# Fitting a nanobody to an excisionase family DNA binding protein

How can a binder cover greasy side chains while also satisfying the charges around them? That was the problem posed by this site on an excisionase family DNA binding protein from Micrococcaceae. Its helices and strands set methionine, proline and aromatic rings among lysine, arginines and an aspartate.

The target sequence: MGHRTEDTNQAGARTSTPFPRMLTMDDVQEILNLGKPMVYALLRSGEIKAAQFGPRGVWRVREDDLAAYIDAAYEKTAERIASGQVPDAEAAAED

The starting nanobody: ELQLVESGGGLVQAGGSLTVSCAASGSTSNIYAMGWSRQAPGKERELVAEIDVLGTTNYADTVKGRFTISRDNAKNTLYLQMNSLKPEDTAMYYCAALLYNEEDDGLTQYWGQGTQVTVSG

The predicted pose of the binder on its target:
Amino acid sequence: MGHRTEDTNQAGARTSTPFPRMLTMDDVQEILNLGKPMVYALLRSGEIKAAQFGPRGVWRVREDDLAAYIDAAYEKTAERIASGQVPDAEAAAED
Amino acid sequence: ELQLVESGGGLVQAGGSLTVSCAASGSTSNIYAMGWSRQAPGKERELVAEIDVLGTTNYADTVKGRFTISRDNAKNTLYLQMNSLKPEDTAMYYCAALLYNEEDDGLTQYWGQGTQVTVSG
């Protein structure tokens, strides 16, 4: 049940980990520039592949799984543009 | 922190239509989902419809095809358009919101005071 060392880089550290880097919900929020409720919904729905760890079920996301989500979102957006189904973001932004 | 105020209830004839509204104020940026529940006299409160921050909707079987939930994010207002109303739709309609809680990655539920909808046959 103990925490492992936080993923904090220090100057001069040379040790690599044998495991993939895991992003927190805060990391995902900053990378995607989305609000926390939106990130939470994306993890809980499975749209972003993620895992829960420990008895409290904390969320973590592999970097490559987030990258895959970003790639998929680009492809979906391209399909919407090609089909003319892009919402008018400027009209909706004030709402 | 979050306040929910319903409006738009009233008396309507069977077969008619009515829209109820819920204005949200306060910590609205933390809303994960909003919805409508109803409680008829002598019955338990039941979920009617809900919509989450991704836009995914869910409806009770008893109202599918007749009711439509929507949200105007700019006005922080939730709507329920109720068509083809029946006497059994008579109930107090409550707005609810689920807020994301950063401390435990959980959800906290808030309720409004309700608005009465009465369908006369």

Every structure and binding outcome here was a computational estimate, and none was measured. Residues were numbered sequentially along each chain, with no antibody numbering scheme. In each round, a script made replacements in the best design so far, which we'll call the reference.

## Round 1: N30F/D52N/Y100V

We began with N30F in the nanobody's CDR1 loop, D52N in CDR2 and Y100V in CDR3, and the result was expected to be a much stronger binder. The starting design could not be placed reliably on the target. Now V100 rested against target K36, P37 and Y40, F30 grazed target P37, and N52 had no consistent partner. A compact valine may have suited that helical surface better than tyrosine, but the replacements came together, and all three entered the reference.

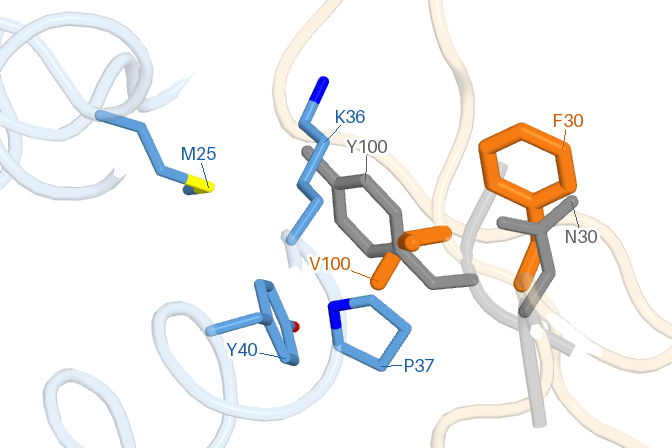
Y100V and N30F beside target M25, K36, P37 and Y40, with old side chains gray, new ones orange and target residues blue. Throughout, dashed lines are the polar contacts of just the one model drawn; the discussion ignores those that don't recur across predictions.

## Round 2: T28I/F30N/N52I

T28I/F30N/N52I was expected to make a much weaker binder, and we set it aside. The nanobody no longer had a dependable placement. Its T28 and N52 had made no lasting contact, and F30 had only brushed target P37, so the contacts offered little explanation.

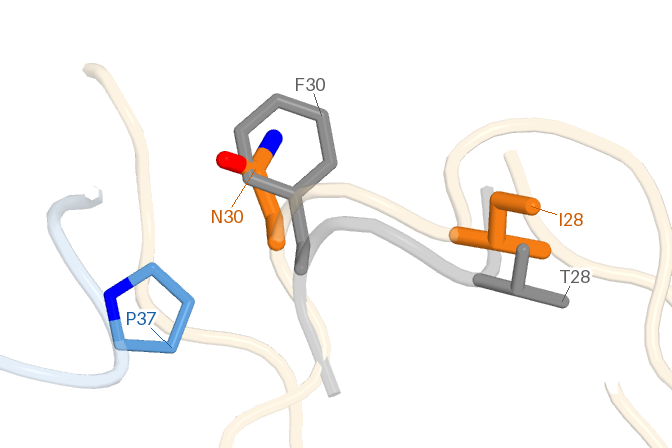
F30N and T28I, shown with target P37.

## Round 3: E102R/Q109E

With E102R/Q109E in CDR3, the nanobody was expected to be a stronger binder, and it became the reference. Position 102 skimmed target K36 before and after, while 109 had no regular partner in either form. Trading an acid for a base beside a lysine would normally look unhelpful, and the contacts left this gain unexplained.

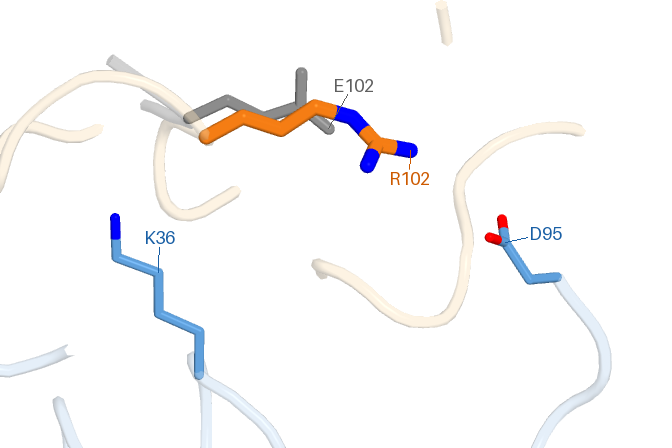
E102R, shown with target K36 and D95.

## Round 4: S29W/V53I/D105I

Next came S29W/V53I/D105I, expected to be a much weaker binder, with no trustworthy docking arrangement. In the reference, S29 had grazed target P37, and V53 had covered target P37 and M38. The binder's D105 had lain against target M25 and W59, hydrogen bonding to the W59 backbone. An isoleucine side chain could not make that bond, which was one plausible cost.

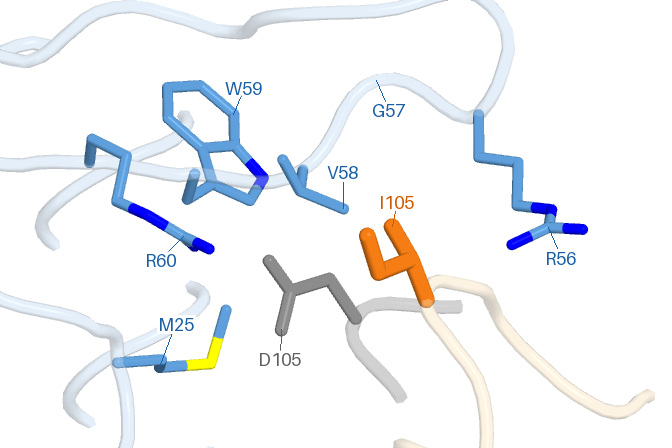
D105I laid onto the reference pose, with target M25 and R56 through R60.

## Round 5: Y32F/L99S/R102D

A much weaker binder was expected from Y32F/L99S/R102D. In CDR1, F32 kept the tyrosine's contacts with target Y40 and A41 and added R44. The backbone of D102 formed a hydrogen bond to target K36, while position 99 stayed out of steady contact. Those contacts did not account for the loss, although removing L99 might have left CDR3 less well supported.

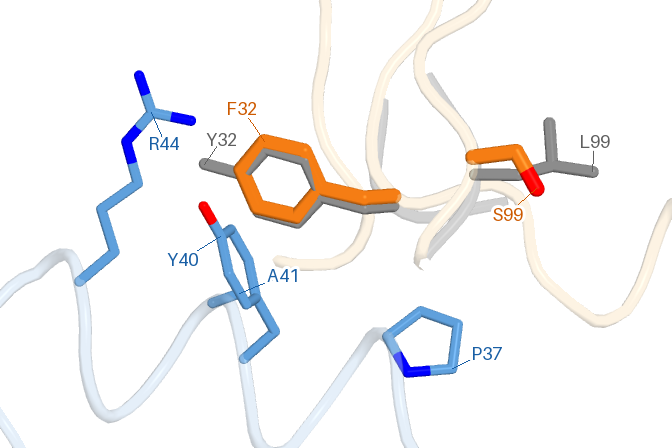
Y32F and L99S, with target P37, Y40, A41 and R44.

## Round 6: V53I/D104T/D105N

The V53I/D104T/D105N variant was expected to be a far weaker binder, and its position on the target became uncertain. Previously, the D104 backbone had bonded to target K36, and the D105 side chain to the backbone of target W59. Removing two negative charges beside a basic surface may have hurt, even though asparagine kept roughly the shape of aspartate.

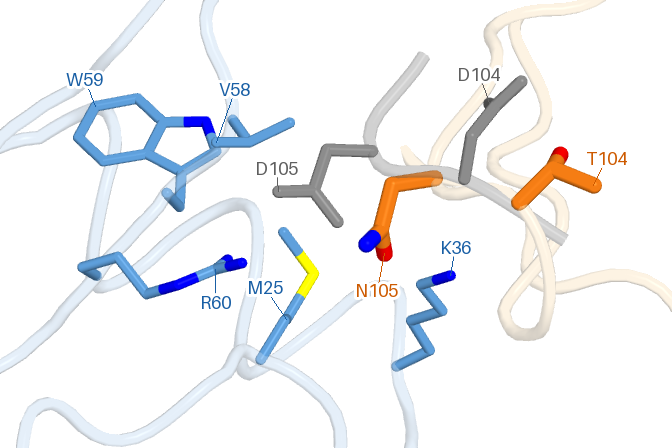
D105N and D104T laid onto the reference pose, with target M25, K36, V58, W59 and R60.

## Round 7: Y32Q/L54Q

Y32Q/L54Q gave what was expected to be a much weaker binder. Y32 had leaned on target Y40 and A41, and L54 in CDR2 on target M38, A41 and L42. With glutamines there, no convincing complex emerged. Flexible polar amides were probably poor substitutes for a ring and a leucine on this largely nonpolar helix face.

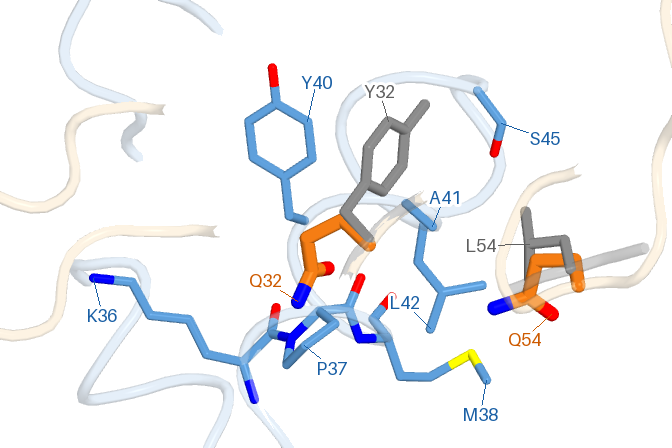
Y32Q and L54Q laid onto the reference pose, with target residues including M38, Y40, A41 and L42.

## Round 8: F30L/V53I/N101Y

F30L/V53I/N101Y was expected to yield a stronger binder and was carried forward. Locally, little changed: L30 still brushed target P37, and I53 covered target P37 and M38 as valine had. Y101 only grazed target K36, giving up the backbone hydrogen bond of N101.

But the nanobody settled differently. D104 lost its backbone bond to target K36, and D105 left target M25 and the W59 backbone. E103 now lay against target M25 and bonded to its backbone, while R102 approached the similarly charged target R56. The benefit may have come from this rearrangement, though no single replacement could be credited.

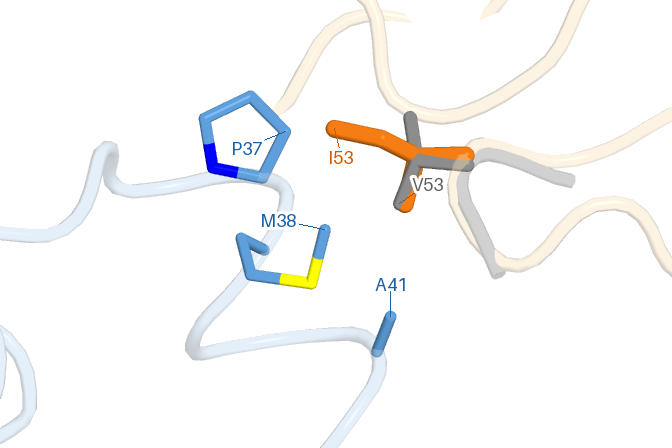
V53I, with target P37, M38 and A41.

## Round 9: S29N/D104T

Against that new reference, S29N/D104T was expected to be a weaker binder. Position 29 remained at the fringe of target P37. T104 kept the contacts with target R56 and V58 and added G57, but it lost the aspartate's salt bridge to target R56. Charge pairing seemed to matter more here than the added contact.

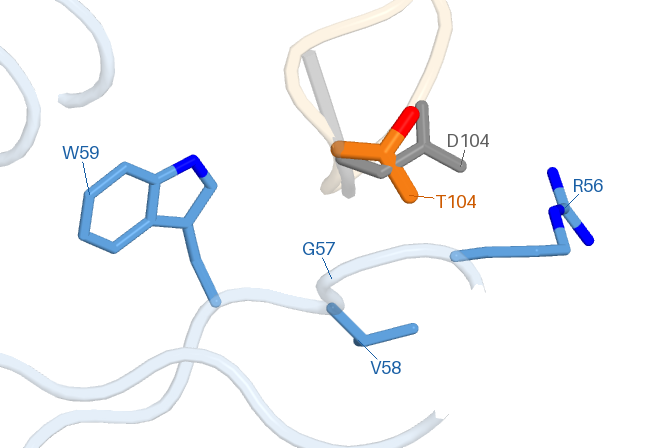
D104T, with target R56, G57, V58 and W59.

## Round 10: I53V/V100W

For I53V/V100W, the expectation was a much weaker binder. The shorter V53 held target M38 but lost P37, and W100 also left target P37, reaching M25 instead. Although L54 gained target L42 and R102 moved away from target R56, E103 lost its hydrogen bonds to the backbones of target M25 and W59. The bulky indole may have displaced that part of CDR3.

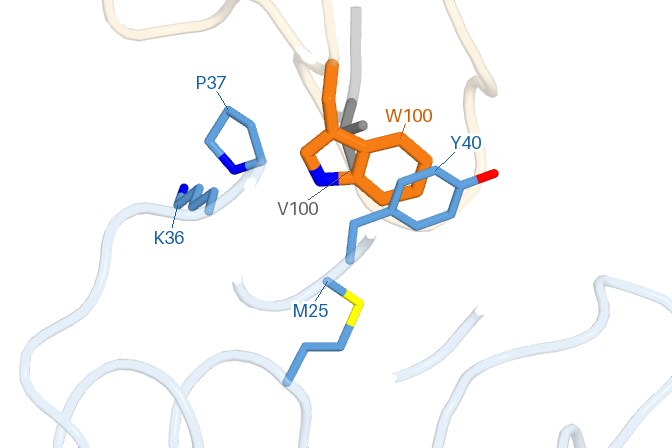
V100W, with target M25, K36, P37 and Y40.

## Round 11: Y32F/M34L/R102D

We then saw Y32F/M34L/R102D, which was expected to be a far weaker binder. F32 again added target R44, position 34 had no lasting target partner, and D102 removed the positive charge near target R56. That sounded harmless, yet E103 lost its backbone pairing with target W59, and D104 came off target V58. Loosening the hold on that strand may have outweighed any electrostatic relief.

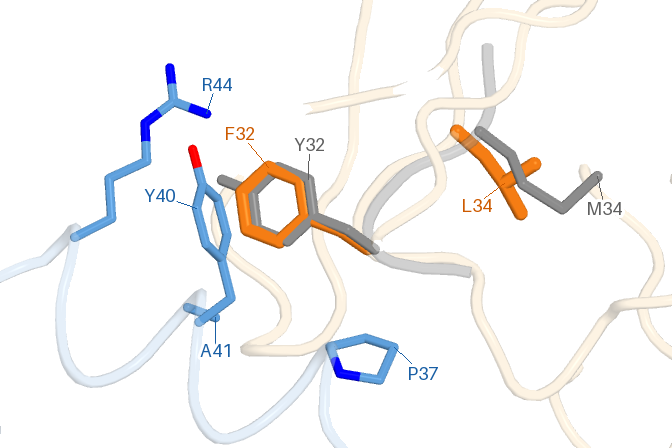
Y32F and M34L, with target P37, Y40, A41 and R44.

## Round 12: I53W/L54V/V100W

With I53W/L54V/V100W, a much weaker binder was expected, and no reliable binding orientation remained. The three original side chains had together covered target K36, P37, M38, Y40 and A41. Two tryptophans probably crowded the area around target P37, while shortening L54 may have reduced its reach.

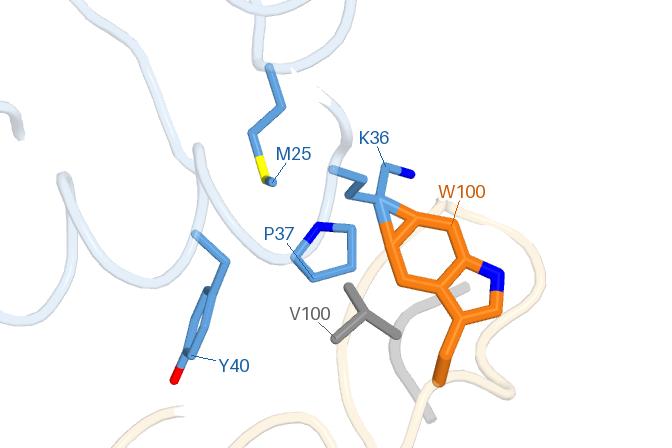
V100W, shown beside target M25, K36, P37 and Y40.

## Round 13: I53L/D104E/L107I

I53L/D104E/L107I was expected to be a much weaker binder and could not be docked with confidence. I53 had sat on target P37 and M38, D104 had paired with target R56, and L107 in CDR3 had rested on target Y40. Each replacement preserved chemical class while altering branching or length, suggesting that exact shape mattered in at least one place.

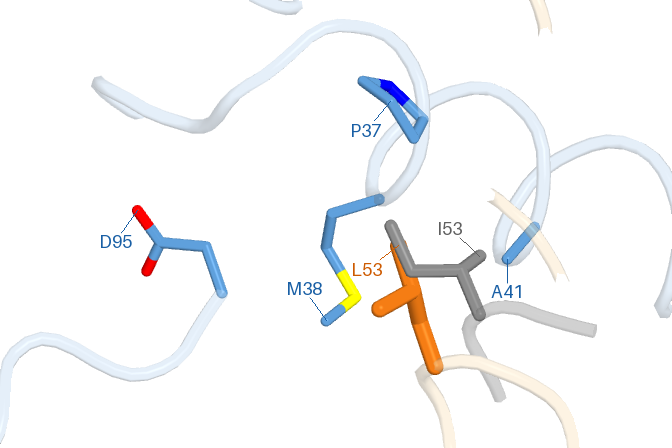
I53L, with target P37, M38, A41 and D95.

## Round 14: L30N/R102D

The pair L30N/R102D was expected to produce a weaker binder. N30 brushed target P37 just as leucine had. D102 removed the apparent repulsion with target R56, but made only glancing contact with target M25 and K36 and gained no salt bridge. The contacts did not explain the decline.

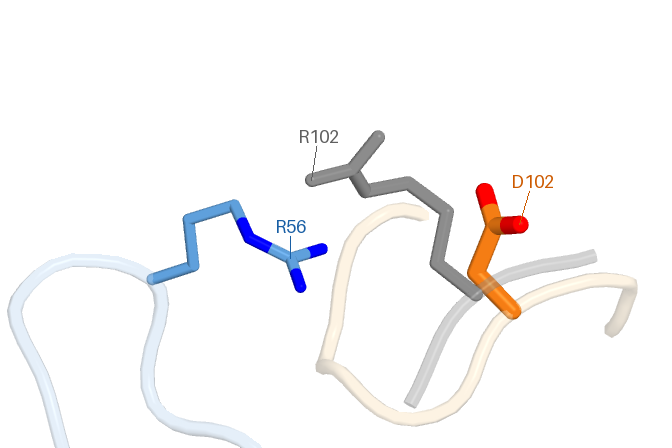
R102D, shown with target R56.

## Round 15: L30N/I53V/Y101N

After L30N/I53V/Y101N, the nanobody was expected to be a much weaker binder. It slid back to the contacts seen before round 8: the N101 and D104 backbones bonded to target K36, and D105 returned to target M25 and the W59 backbone. Meanwhile, E103 let go of target M25. This suggested that I53, Y101 or both favored the newer arrangement, though N30 could also have contributed to the loss.

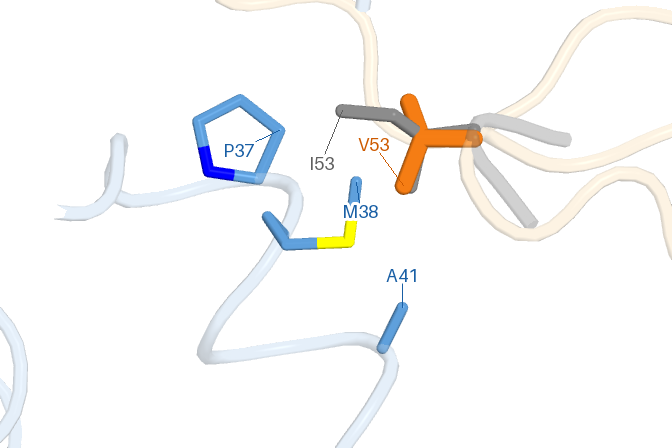
I53V, with target P37, M38 and A41.

## Round 16: S29M/E103I/D104P

S29M/E103I/D104P was expected to give a far weaker binder, with no credible placement. S29 had been peripheral, but E103 had bonded to the backbones of target M25 and W59 and formed a salt bridge with target R60. D104 had paired with target R56. The replacements removed both acids, and proline may also have bent the loop away from the target's strand.

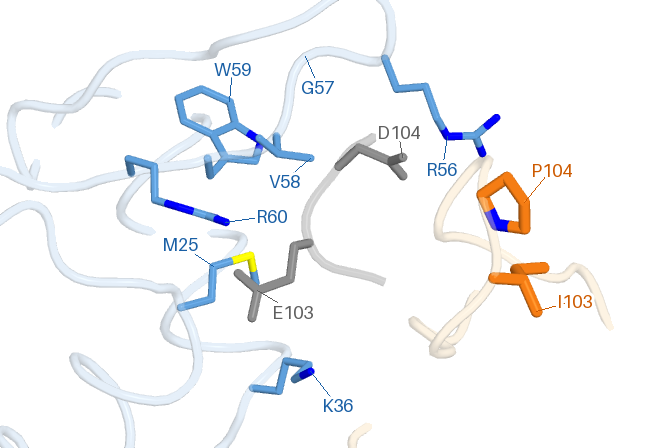
E103I and D104P laid onto the reference pose, with target M25, K36 and R56 through R60.

## Round 17: Y32V/I53Y/Y101W

A much weaker binder was the expectation for Y32V/I53Y/Y101W, whose orientation was left unresolved. Valine removed the ring that had met target Y40 and A41, while tyrosine put a larger group where I53 had fitted against target P37 and M38. Either could have spoiled the fit. Y101 had only skimmed target K36, so its part was harder to judge.

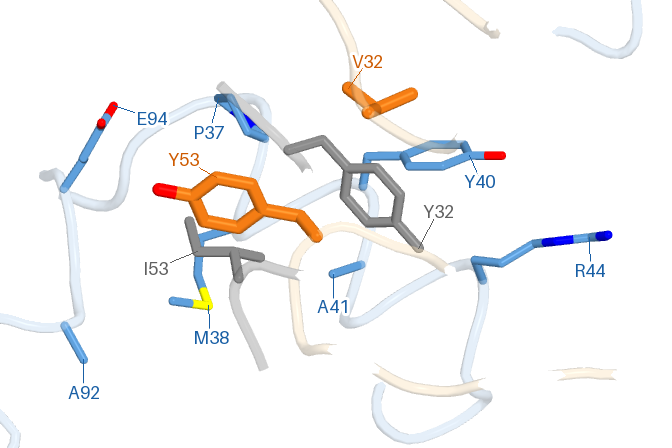
I53Y and Y32V, with target residues including P37, M38, Y40, A41 and R44.

## Round 18: Y32N/Y101I/D105N

The design carrying Y32N/Y101I/D105N was expected to be a much weaker binder and lacked a well-defined complex. In the reference, D105 lay against target Y40 and hydrogen bonded to target Y40, Q52 and W59. Swapping an accepting oxygen for a donating amide nitrogen may have upset that network. The rings of Y32 and Y101 disappeared too, so the cause remained open.

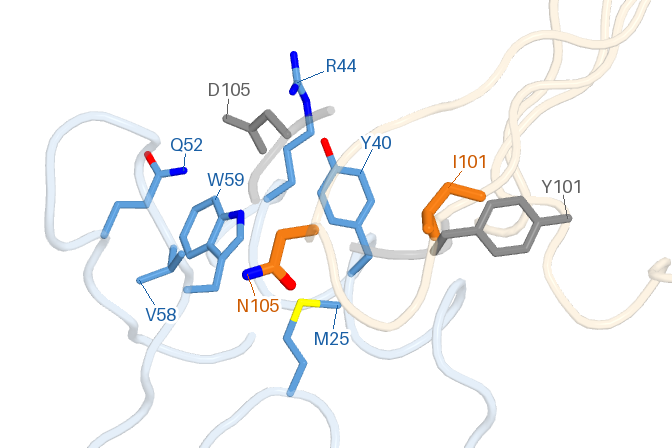
D105N and Y101I laid onto the reference pose, with target residues including Y40, Q52 and W59.

## Round 19: L30F/I53T/L54Y

L30F/I53T/L54Y was expected to be a far weaker binder, and it found no convincing seat on the target. F30 had been tolerated in earlier references, so suspicion fell on CDR2. Threonine brought a hydroxyl to the position facing target P37 and M38, and tyrosine may have been too large where L54 had met target M38 and A41.

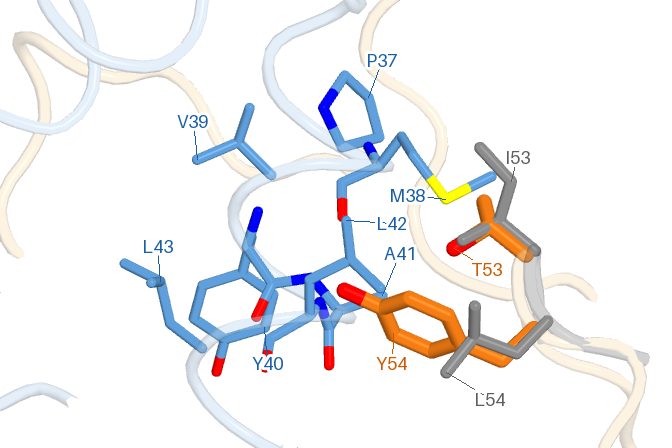
L54Y and I53T laid onto the reference pose, with target P37 through L43.

## The combined replacements: N30L/D52N/V53I/Y100V/N101Y/E102R/Q109E

The best design overall was the reference from round 8, built on rounds 1 and 3. It was expected to be a much stronger binder than the start, although its interface was predicted with only moderate confidence.

Its sequence: ELQLVESGGGLVQAGGSLTVSCAASGSTSLIYAMGWSRQAPGKERELVAEINILGTTNYADTVKGRFTISRDNAKNTLYLQMNSLKPEDTAMYYCAALLVYREDDGLTEYWGQGTQVTVSG

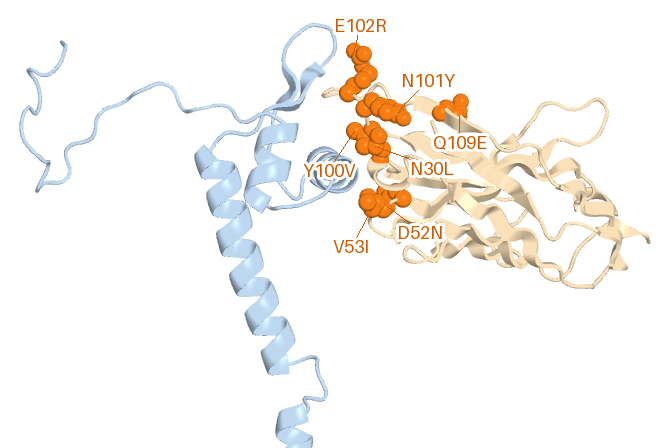
The whole final complex, with the target pale blue, the binder pale orange and side chains that differ from the start as orange spheres.

So what did this target want? On its helix, the predictions favored closely fitted nonpolar groups from the binder: I53 against target P37 and M38, L54 against M38 and A41, compact V100 against K36, P37 and Y40, and L107 against Y40. They also favored tyrosine at binder position 32, over target Y40 and A41.

Toward the target's strands and loop, they favored three acids in CDR3. E103 paired with target R60 and bonded to the M25 and W59 backbones, D104 paired with target R56, and D105 hydrogen bonded to target Y40, Q52 and W59. The binder's L30, Y101 and R102 accompanied gains, though their own contacts did not show why.

Because replacements always came in groups, the cautions remained inferences. The predictions argued against large aromatics at binder positions 53, 54 and 100, polar groups at 53 and 54, replacing Y32, putting aspartate at 102, and neutralizing the acids at 103 to 105. They favored a snug nonpolar fit on the helix, with carboxylates placed to meet the target's arginines and hydrogen bond donors.